Nanobody design against a Bacillales DNA-entry nuclease

The target is a DNA-entry nuclease from Bacillales, and the sequence used here may be just one domain of the protein.

Target sequence: MSLIDGSVKYDDQGRMKYHPKYHTRHGKRFTEDELIYLCKFWEIDNIRDLSLGLGKTEMTLASRITNLKKSGKYEVYKAMELSD

The site combines helical surface, including Asp33, Glu34, Tyr37, Phe41, Leu52 and Gly53, with loop residues such as Met1, Ser2, Arg25, Asp45 and Leu82. The binder is a 122-residue nanobody that meets this site with all three CDR loops.

Starting binder: QVQLQESGGGLVQAGGSLRLSCAASGNLSFLSSMGWYRQAPGKERELVAGITSNGYTKYADSVKGRFTISRDNAKNTVYLQMNSLKPEDTAVYYCAVGRYPRFGRAGDYDYWGQGTQVTVSS

Structure prediction before any mutation:
């Protein structure tokens, strides 16, 4: 449960649009640890929580997952462990 | 190994305030989450508040608007400011650290403090 600012805008699919308070890593490249986290929990956690945890928009995450699946890297990252 | 040192618990009258602190030893990753759980006698341990390194927070409904979690990434320390305390806030409060920016279940957290007692008298 979280407090979402009333100034947040949503797209036609109900996804949060970019907001600097919430998407603090917008425009930054995914690190390997971020990709591992994203892939491990994509089918487990809801996209809003993944987005807020990573600081990237929901659309960015969905697009990245699509591309990782197309390239065959999704299952590779899903099987990896985070660095110490 | 991460070790957690809690402080700030105690006895306080209803309507009062307390500030809990929890310092983690070692370096925490950017993806880590820190949080506070509480357990009253005869009840299950429940999430009070959690925070990620990039500042995303989550609160239990029962504390929303009264408690504020904050995190100092440079000191690896999480704080819980508890205002407008009620007798039902009486519990042992546990600091926890997980390796992912996830909350909710105790199993998401890899490291736990020993707990600090908070008692709110009427």
């Amino acid at each position: 449960m979280s407090l979402i600012d009333g100034s947040v805008k949503y797209d036609d699919q109900g996804r949060m649009k970019y907001h600097p308070k919430y998407h603090t890593r917008h425009g930054k490249r995914f690190t390997e640890d971020e990709l591992i986290y994203l892939c491990k929990f994509w089918e487990i956690d809801n996209i809003r929580d993944l987005s807020l945890g990573l600081g990237k928009t929901e659309m960015t995450l969905a697009s990245r997952i699509t591309n990782l699946k197309k390239s065959g890297k999704y299952e590779v990252y899903k099987a990896m462990e985070l660095s110490d | 190994q991460v070790q957690l040192q809690e402080s700030g618990g105690g006895l306080v009258q209803a309507g009062g305030s307390l500030r809990l602190s929890c310092a983690a030893s070692g370096n925490l990753s950017f993806l880590s989450s820190m949080g506070w759980y509480r357990q009253a006698p005869g009840k299950e341990r429940e999430l009070v508040a959690g925070i990620t390194s990039n500042g995303y927070t989550k609160y239990a409904d029962s504390v929303k608007g009264r408690f504020t979690i904050s995190r100092d990434n440079a000191k690896n320390t999480v704080y819980l400011q508890m205002n407008s305390l009620k007798p039902e806030d009486t519990a042992v409060y546990y600091c926890a650290v997980g390796r992912y920016p996830r909350f909710g279940r105790a199993g998401d957290y890899d490291y736990w403090g020993q707990g600090t007692q908070v008692t709110v008298s009427s």

Residues are numbered sequentially along each chain, not by an antibody scheme. All structures and effects on binding described here are computed predictions, and none comes from a laboratory test. Each round mutates the best design so far, called the reference, and is compared with it.

Round 1 tests Phe30→Asp in CDR1, where the phenylalanine rests against the target's Arg25. When this mutation is modeled, the complex is greatly destabilized. No reliable pose emerges. Aspartate might seem a natural partner for arginine, but the position probably needs a broad ring, and an acid may also be repelled by the target's nearby Glu34.

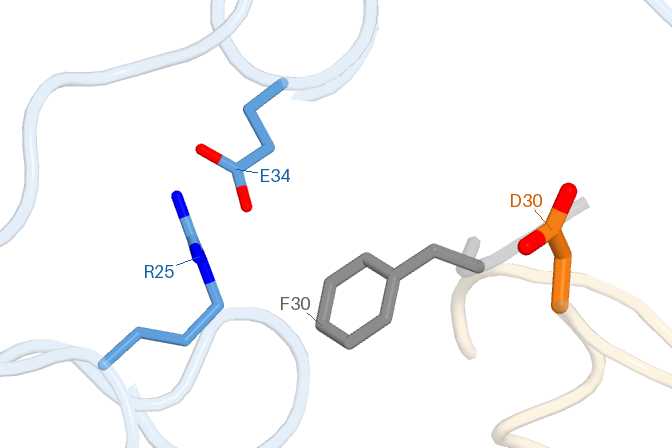
Phe30→Asp beside target Arg25 and Glu34, with the old side chain in gray, the new one in orange and target residues in blue. The close-ups each come from a single predicted structure, whose polar contacts are dashed; some don't hold up in repeat predictions, and the text doesn't count them.

Round 2 combines Asn54→Thr + Arg102→Ser. In CDR2, Asn54 hydrogen-bonds to the backbone of target Leu52; in CDR3, Arg102 lies against target Tyr37 and Phe41 and forms a salt bridge with Asp45. The binder bearing both is predicted to stick worse than the reference. Thr54 bonds to the backbone of Leu52 and Gly53, while Ser102 only grazes Tyr37 and Asp45, and the binder's Arg105 takes over the salt bridge. The lost aromatic packing is a plausible cause, though the two mutations cannot be separated.

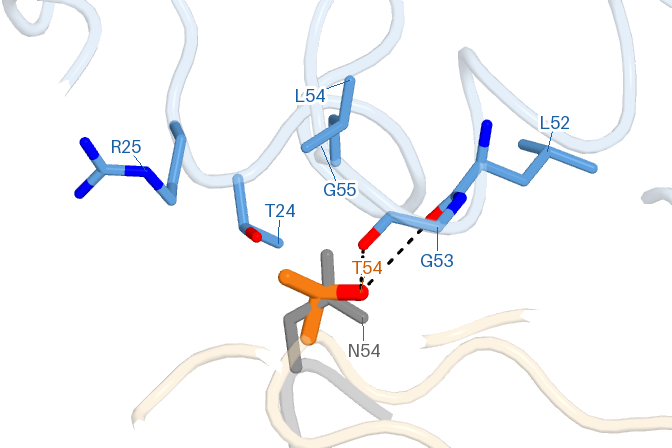
Asn54→Thr with target Thr24, Arg25, Leu52 and Gly53.

Round 3 changes the same backbone-bonding asparagine alone, with Asn54→Arg. Relative to the reference, this sharply weakens the predicted association. The model cannot place the binder with confidence. A long, positive side chain probably has no room so close to the target's backbone, and it would sit near target Arg25.

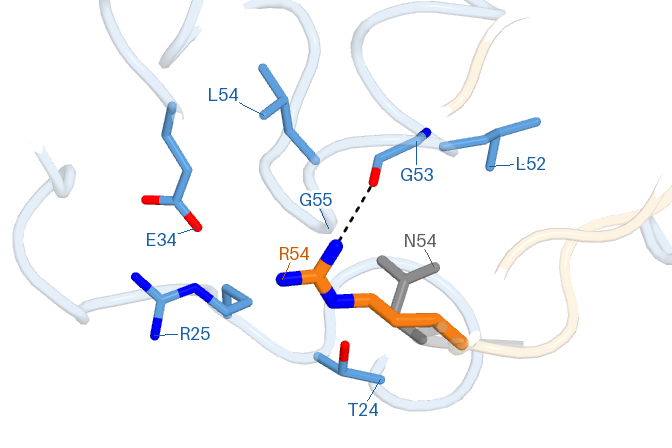
Asn54→Arg with target Thr24, Arg25, Glu34 and Leu52.

Round 4 makes Tyr100→Ser in CDR3, replacing a ring that contacts target Tyr37, Phe41 and Leu82. The prediction flags it as probably looser than the reference. Its pose is uncertain, but serine is presumably too small and polar to cover this hydrophobic patch.

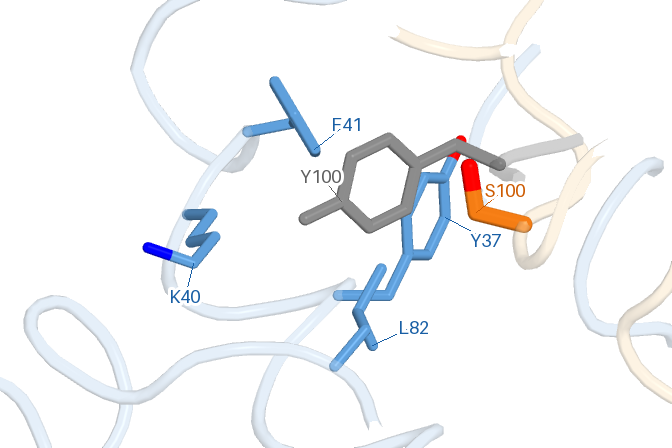
Tyr100→Ser with target Tyr37, Lys40, Phe41 and Leu82.

Round 5 tries Leu31→Ser in CDR1, where leucine lies along the target helix at Asp33, Glu34 and Tyr37. In the model, the complex is destabilized. Ser31 keeps only a faint contact with Glu34. Elsewhere, the binder's Lys64 gains a hydrogen bond to the backbone of target Met1, and its Tyr100 reaches target Lys40. These gains apparently do not replace the surface that leucine buries.

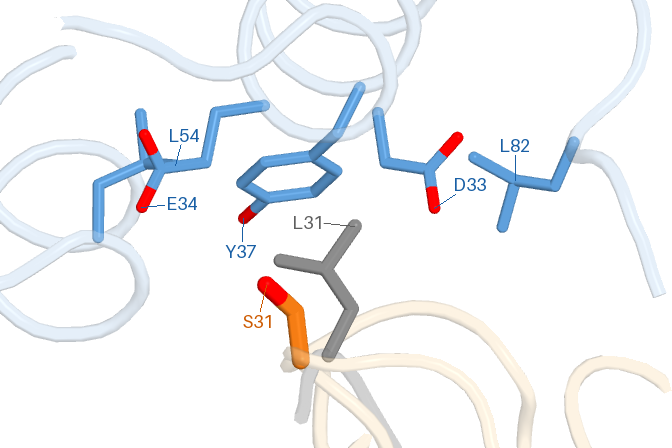
Leu31→Ser with target Asp33, Glu34 and Tyr37.

Round 6 introduces Tyr56→Asn in CDR2. The tyrosine contacts target Ser2 and Leu52 and hydrogen-bonds to Asp49. This binder is expected to hold the target less well than the reference. Asn56 touches Leu52 and bonds to its backbone, but loses Ser2 and Asp49. A small polar group is probably a poor cover for the leucine side chain.

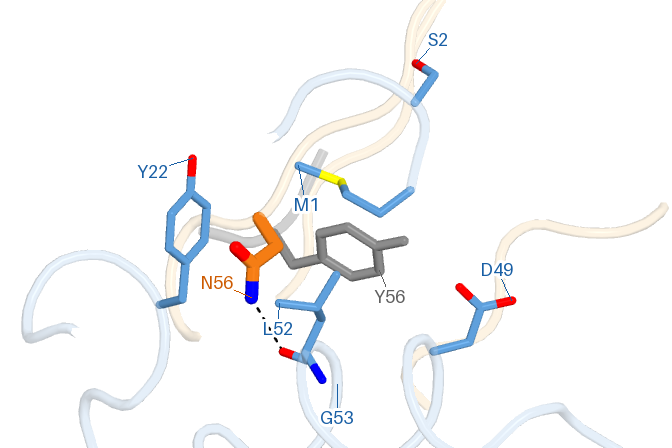
Tyr56→Asn with target Ser2, Asp49 and Leu52.

Round 7 makes Thr57→Tyr in CDR2, where threonine only brushes target Ser2. Relative to the reference, the mutation strengthens the predicted association. Tyr57 presses against Ser2 and hydrogen-bonds to it through its own backbone, including a main-chain pairing. The larger residue may help hold the target's N-terminus alongside CDR2. This design becomes the reference.

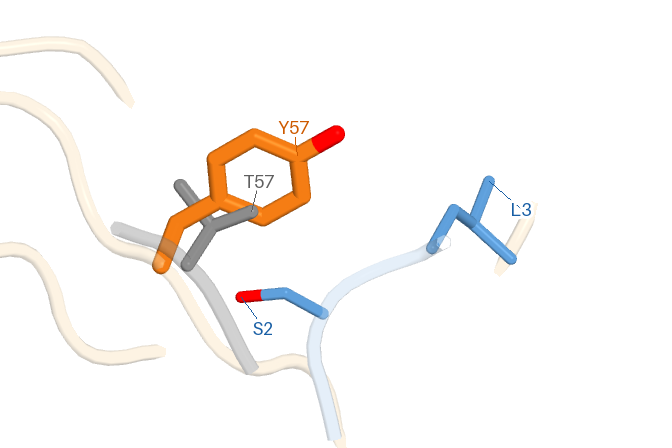
Thr57→Tyr with target Ser2 and Leu3.

Round 8 tests Phe30→Trp, enlarging the ring that lies on target Arg25. It is flagged as probably indistinguishable from the reference in predicted binding. Trp30 keeps Arg25 and also contacts target Glu34 and Leu54, while the binder's Lys58 gains a salt bridge with target Asp49. Either aromatic ring seems sufficient, and the extra contacts bring no clear benefit. Phe30 stays.

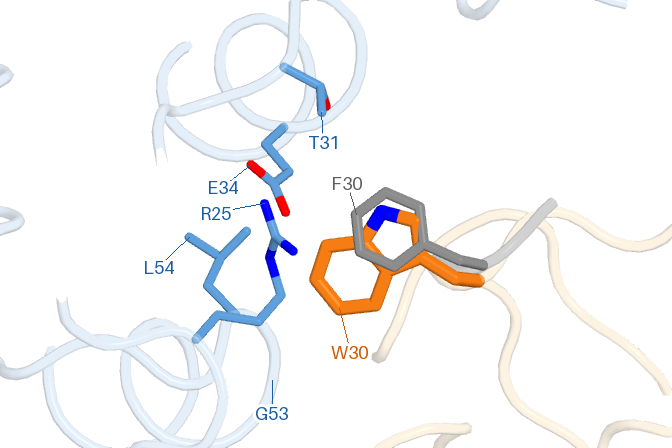
Phe30→Trp with target Arg25, Glu34 and Leu54.

Round 9 tries Pro101→Tyr in CDR3, where proline nestles against target Tyr37 and Gly53. The modeled complex is strongly destabilized. It has no dependable pose. Proline is compact and restrains the loop, so tyrosine may both crowd the space and disturb the neighboring Tyr100 and Arg102.

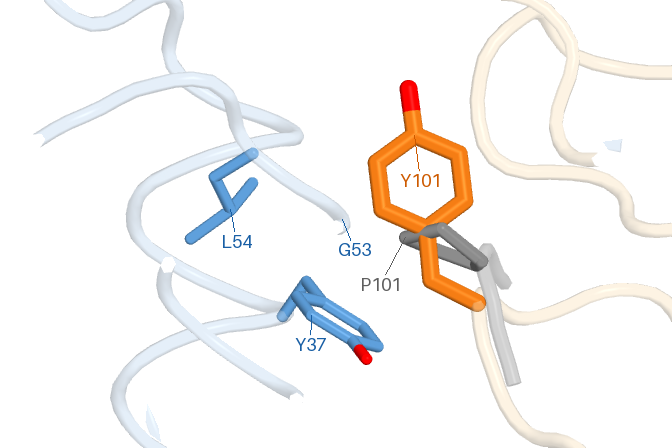
Pro101→Tyr with target Tyr37, Gly53 and Leu54.

Round 10 makes Tyr56→Arg, again replacing the ring that touches target Ser2 and Leu52 and bonds to Asp49. The resulting binder is predicted to stick far worse than the reference. No convincing arrangement is found. Although Asp49 offers an opposite charge, a flexible, charged side chain probably suits the surface of Leu52 poorly.

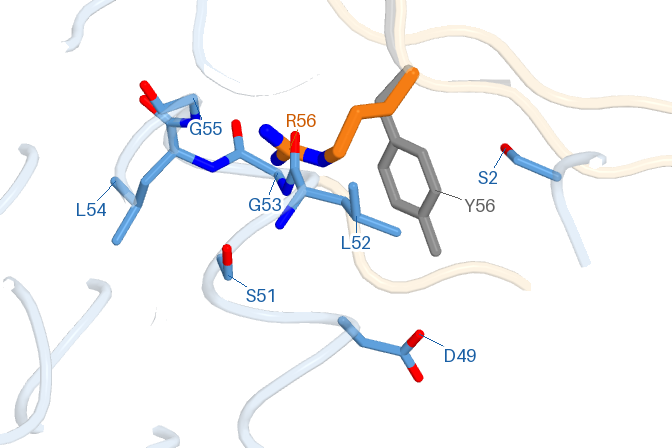
Tyr56→Arg laid onto the earlier design's pose, with target Ser2, Asp49 and Leu52.

Round 11 introduces Leu31→Thr at the contact with target Asp33, Glu34 and Tyr37. Compared with the reference, it weakens the computed association. Thr31 still meets both acidic residues but no longer reaches Tyr37. Serine also loses that ring, which suggests that leucine's nonpolar reach is what counts.

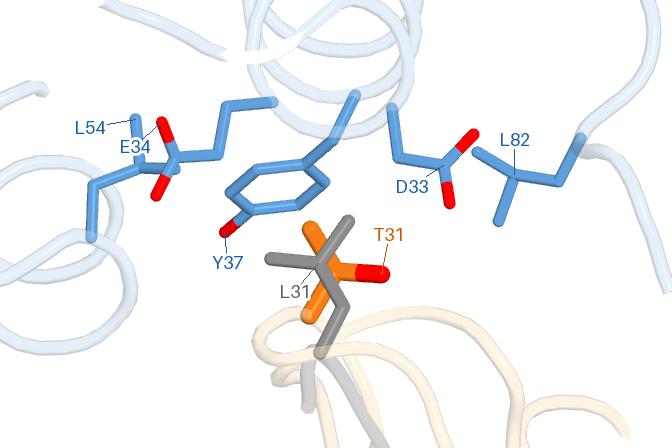
Leu31→Thr with target Asp33, Glu34 and Tyr37.

Round 12 tests Arg102→Val, replacing the side chain that spans target Tyr37, Phe41 and Asp45. The model flags it as probably much looser than the reference. Its placement is unresolved. Arginine can lie along aromatic rings and pair with an acid at its tip, whereas valine, like the earlier serine, probably lacks the length as well as the charge.

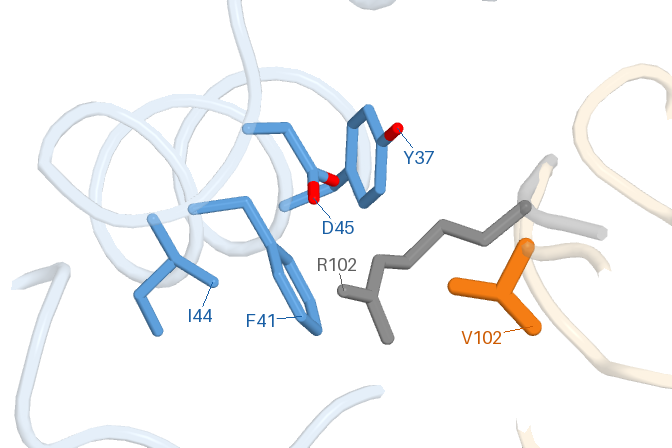
Arg102→Val with target Tyr37, Phe41, Ile44 and Asp45.

Round 13 combines Tyr57→Trp + Pro101→Val. Tyr57 pairs with target Ser2, and Pro101 contacts target Tyr37 and Gly53. When the pair is modeled, the complex is severely destabilized. No trustworthy pose results. Losing proline is a reasonable suspect given round 9, but the tryptophan could also contribute.

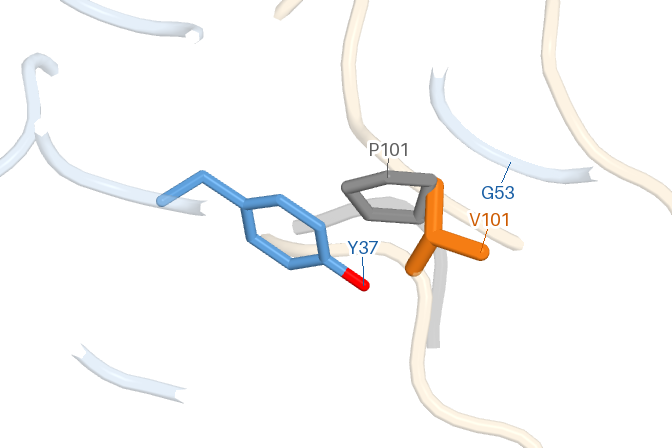
Pro101→Val with target Tyr37 and Gly53.

Round 14 makes Tyr56→Ile, another replacement for the tyrosine at target Ser2, Asp49 and Leu52. The binder bearing it is predicted to stick better than the reference. Ile56 contacts only Leu52, giving up the hydrogen bond to Asp49. Taken with asparagine and arginine, this suggests that a snug hydrophobic fit matters more here than polar bonding. This design becomes the reference.

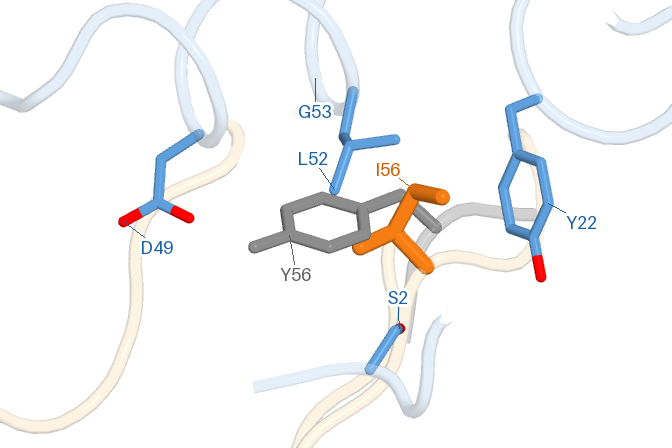
Tyr56→Ile with target Ser2, Tyr22, Asp49 and Leu52.

Round 15 combines Phe30→Thr + Tyr100→His. Phe30 now contacts target Arg25 and Leu54, and Tyr100 covers target Tyr37, Phe41 and Leu82. Relative to the reference, the pair greatly weakens the predicted association. Thr30 merely skims Glu34, and His100 keeps Tyr37 and Leu82 but loses Phe41. The binder's Ile56 gains contact with target Tyr22, and its Tyr111 bonds to target Asp84. Reduced packing at both mutated positions is the likely cause, in unknown proportions.

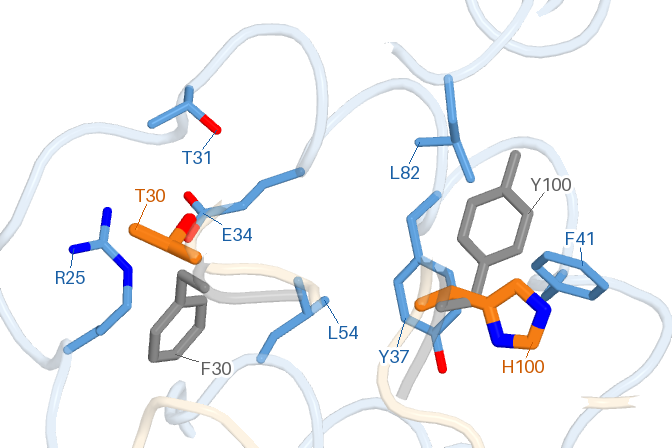
Phe30→Thr + Tyr100→His with target Arg25, Glu34, Tyr37, Phe41, Leu54 and Leu82.

Round 16 combines Gly55→His + Phe103→Ile. The binder's Gly55, in CDR2, has only a glancing contact with target Ser2, and Phe103, in CDR3, has no consistent contact. The prediction flags the pair as probably tighter than the reference. His55 remains marginal and Ile103 makes no lasting contact, though Ile56 now also meets target Tyr22. The mutated residues' contacts do not explain the gain; a change in loop shape is possible, and neither mutation can be credited alone. Both enter the reference.

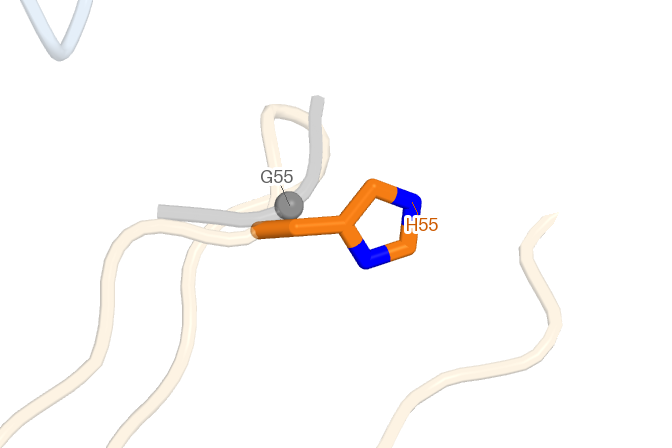
Gly55→His, with no target residue close enough to be drawn.

Round 17 combines Asn54→Gly + Lys58→Thr in CDR2. Asn54 now hydrogen-bonds to the backbone of target Tyr22 and Leu52, and both bonds to and lies against Thr24. Lys58 contacts target Met1. With these mutations, the modeled complex is greatly destabilized. Gly54 loses its hold on the target, Thr58 hardly reaches Met1, and the binder shifts position. Removing the asparagine's hydrogen bonds may release an anchor, although shortening the lysine could matter too.

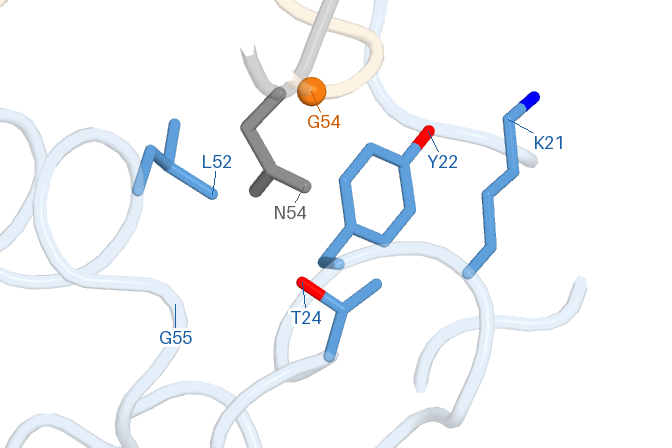
Asn54→Gly with target Lys21, Tyr22, Thr24 and Leu52.

Round 18 makes Ile56→Tyr + Tyr57→Thr, restoring the starting residues. Ile56 contacts target Tyr22 and Leu52, and Tyr57 pairs with target Ser2. This binder is predicted to stick worse than the reference. Tyr56 bonds to Ser2 and Asp49 and touches Leu52, and the binder's Lys58 forms a salt bridge with Asp49, but Thr57 only brushes Ser2 and Leu3. In line with rounds 7 and 14, these polar contacts seem worth less than the hydrophobic fit and backbone pairing they replace.

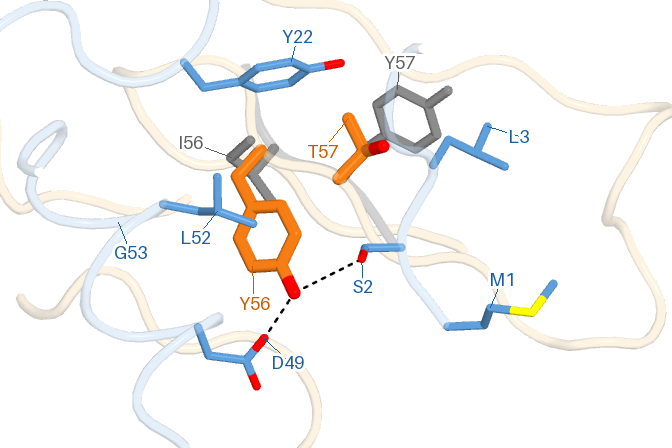
Ile56→Tyr + Tyr57→Thr with target Ser2, Leu3, Tyr22, Asp49 and Leu52.

The best design overall is the one from round 16, carrying Gly55→His + Tyr56→Ile + Thr57→Tyr + Phe103→Ile. It is predicted to bind far better than the starting nanobody, and its interface is modeled with confidence.

Final binder: QVQLQESGGGLVQAGGSLRLSCAASGNLSFLSSMGWYRQAPGKERELVAGITSNHIYKYADSVKGRFTISRDNAKNTVYLQMNSLKPEDTAVYYCAVGRYPRIGRAGDYDYWGQGTQVTVSS

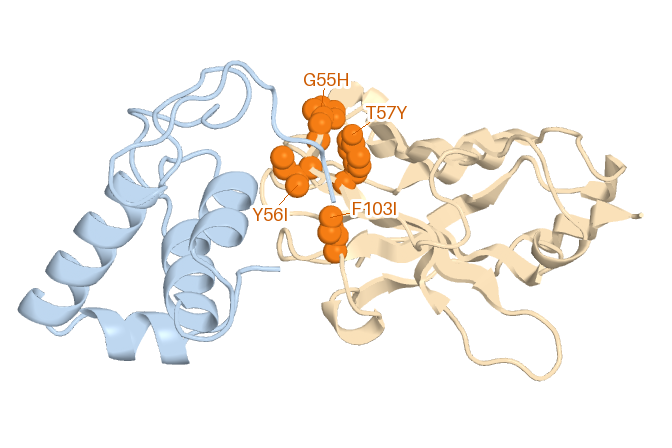
The whole final complex, with the target in pale blue, the binder in pale orange and the side chains that differ from the start as orange spheres.

The predictions favor a binder that covers the target's aromatic patch with CDR3: Tyr100 against Tyr37, Phe41 and Leu82, a compact Pro101 against Tyr37 and Gly53, and Arg102 reaching across the rings to Asp45. In CDR1 they favor an aromatic residue at position 30, phenylalanine or tryptophan, against target Arg25, and a leucine at 31 long enough to reach target Tyr37.

In CDR2 they favor a small hydrogen-bonding residue such as Asn54 near target Tyr22, Thr24 and Leu52, a hydrophobic Ile56 on target Leu52, and Tyr57 along target Ser2. Lys58 at target Met1 is retained but never tested alone, and His55 and Ile103 are supported only as a pair. The predictions argue against short replacements at 30, 31, 100 and 102, against replacing the proline at 101, and against arginine at 54 or 56. A nearby opposite charge on the target is not reason enough to give up a well-packed side chain.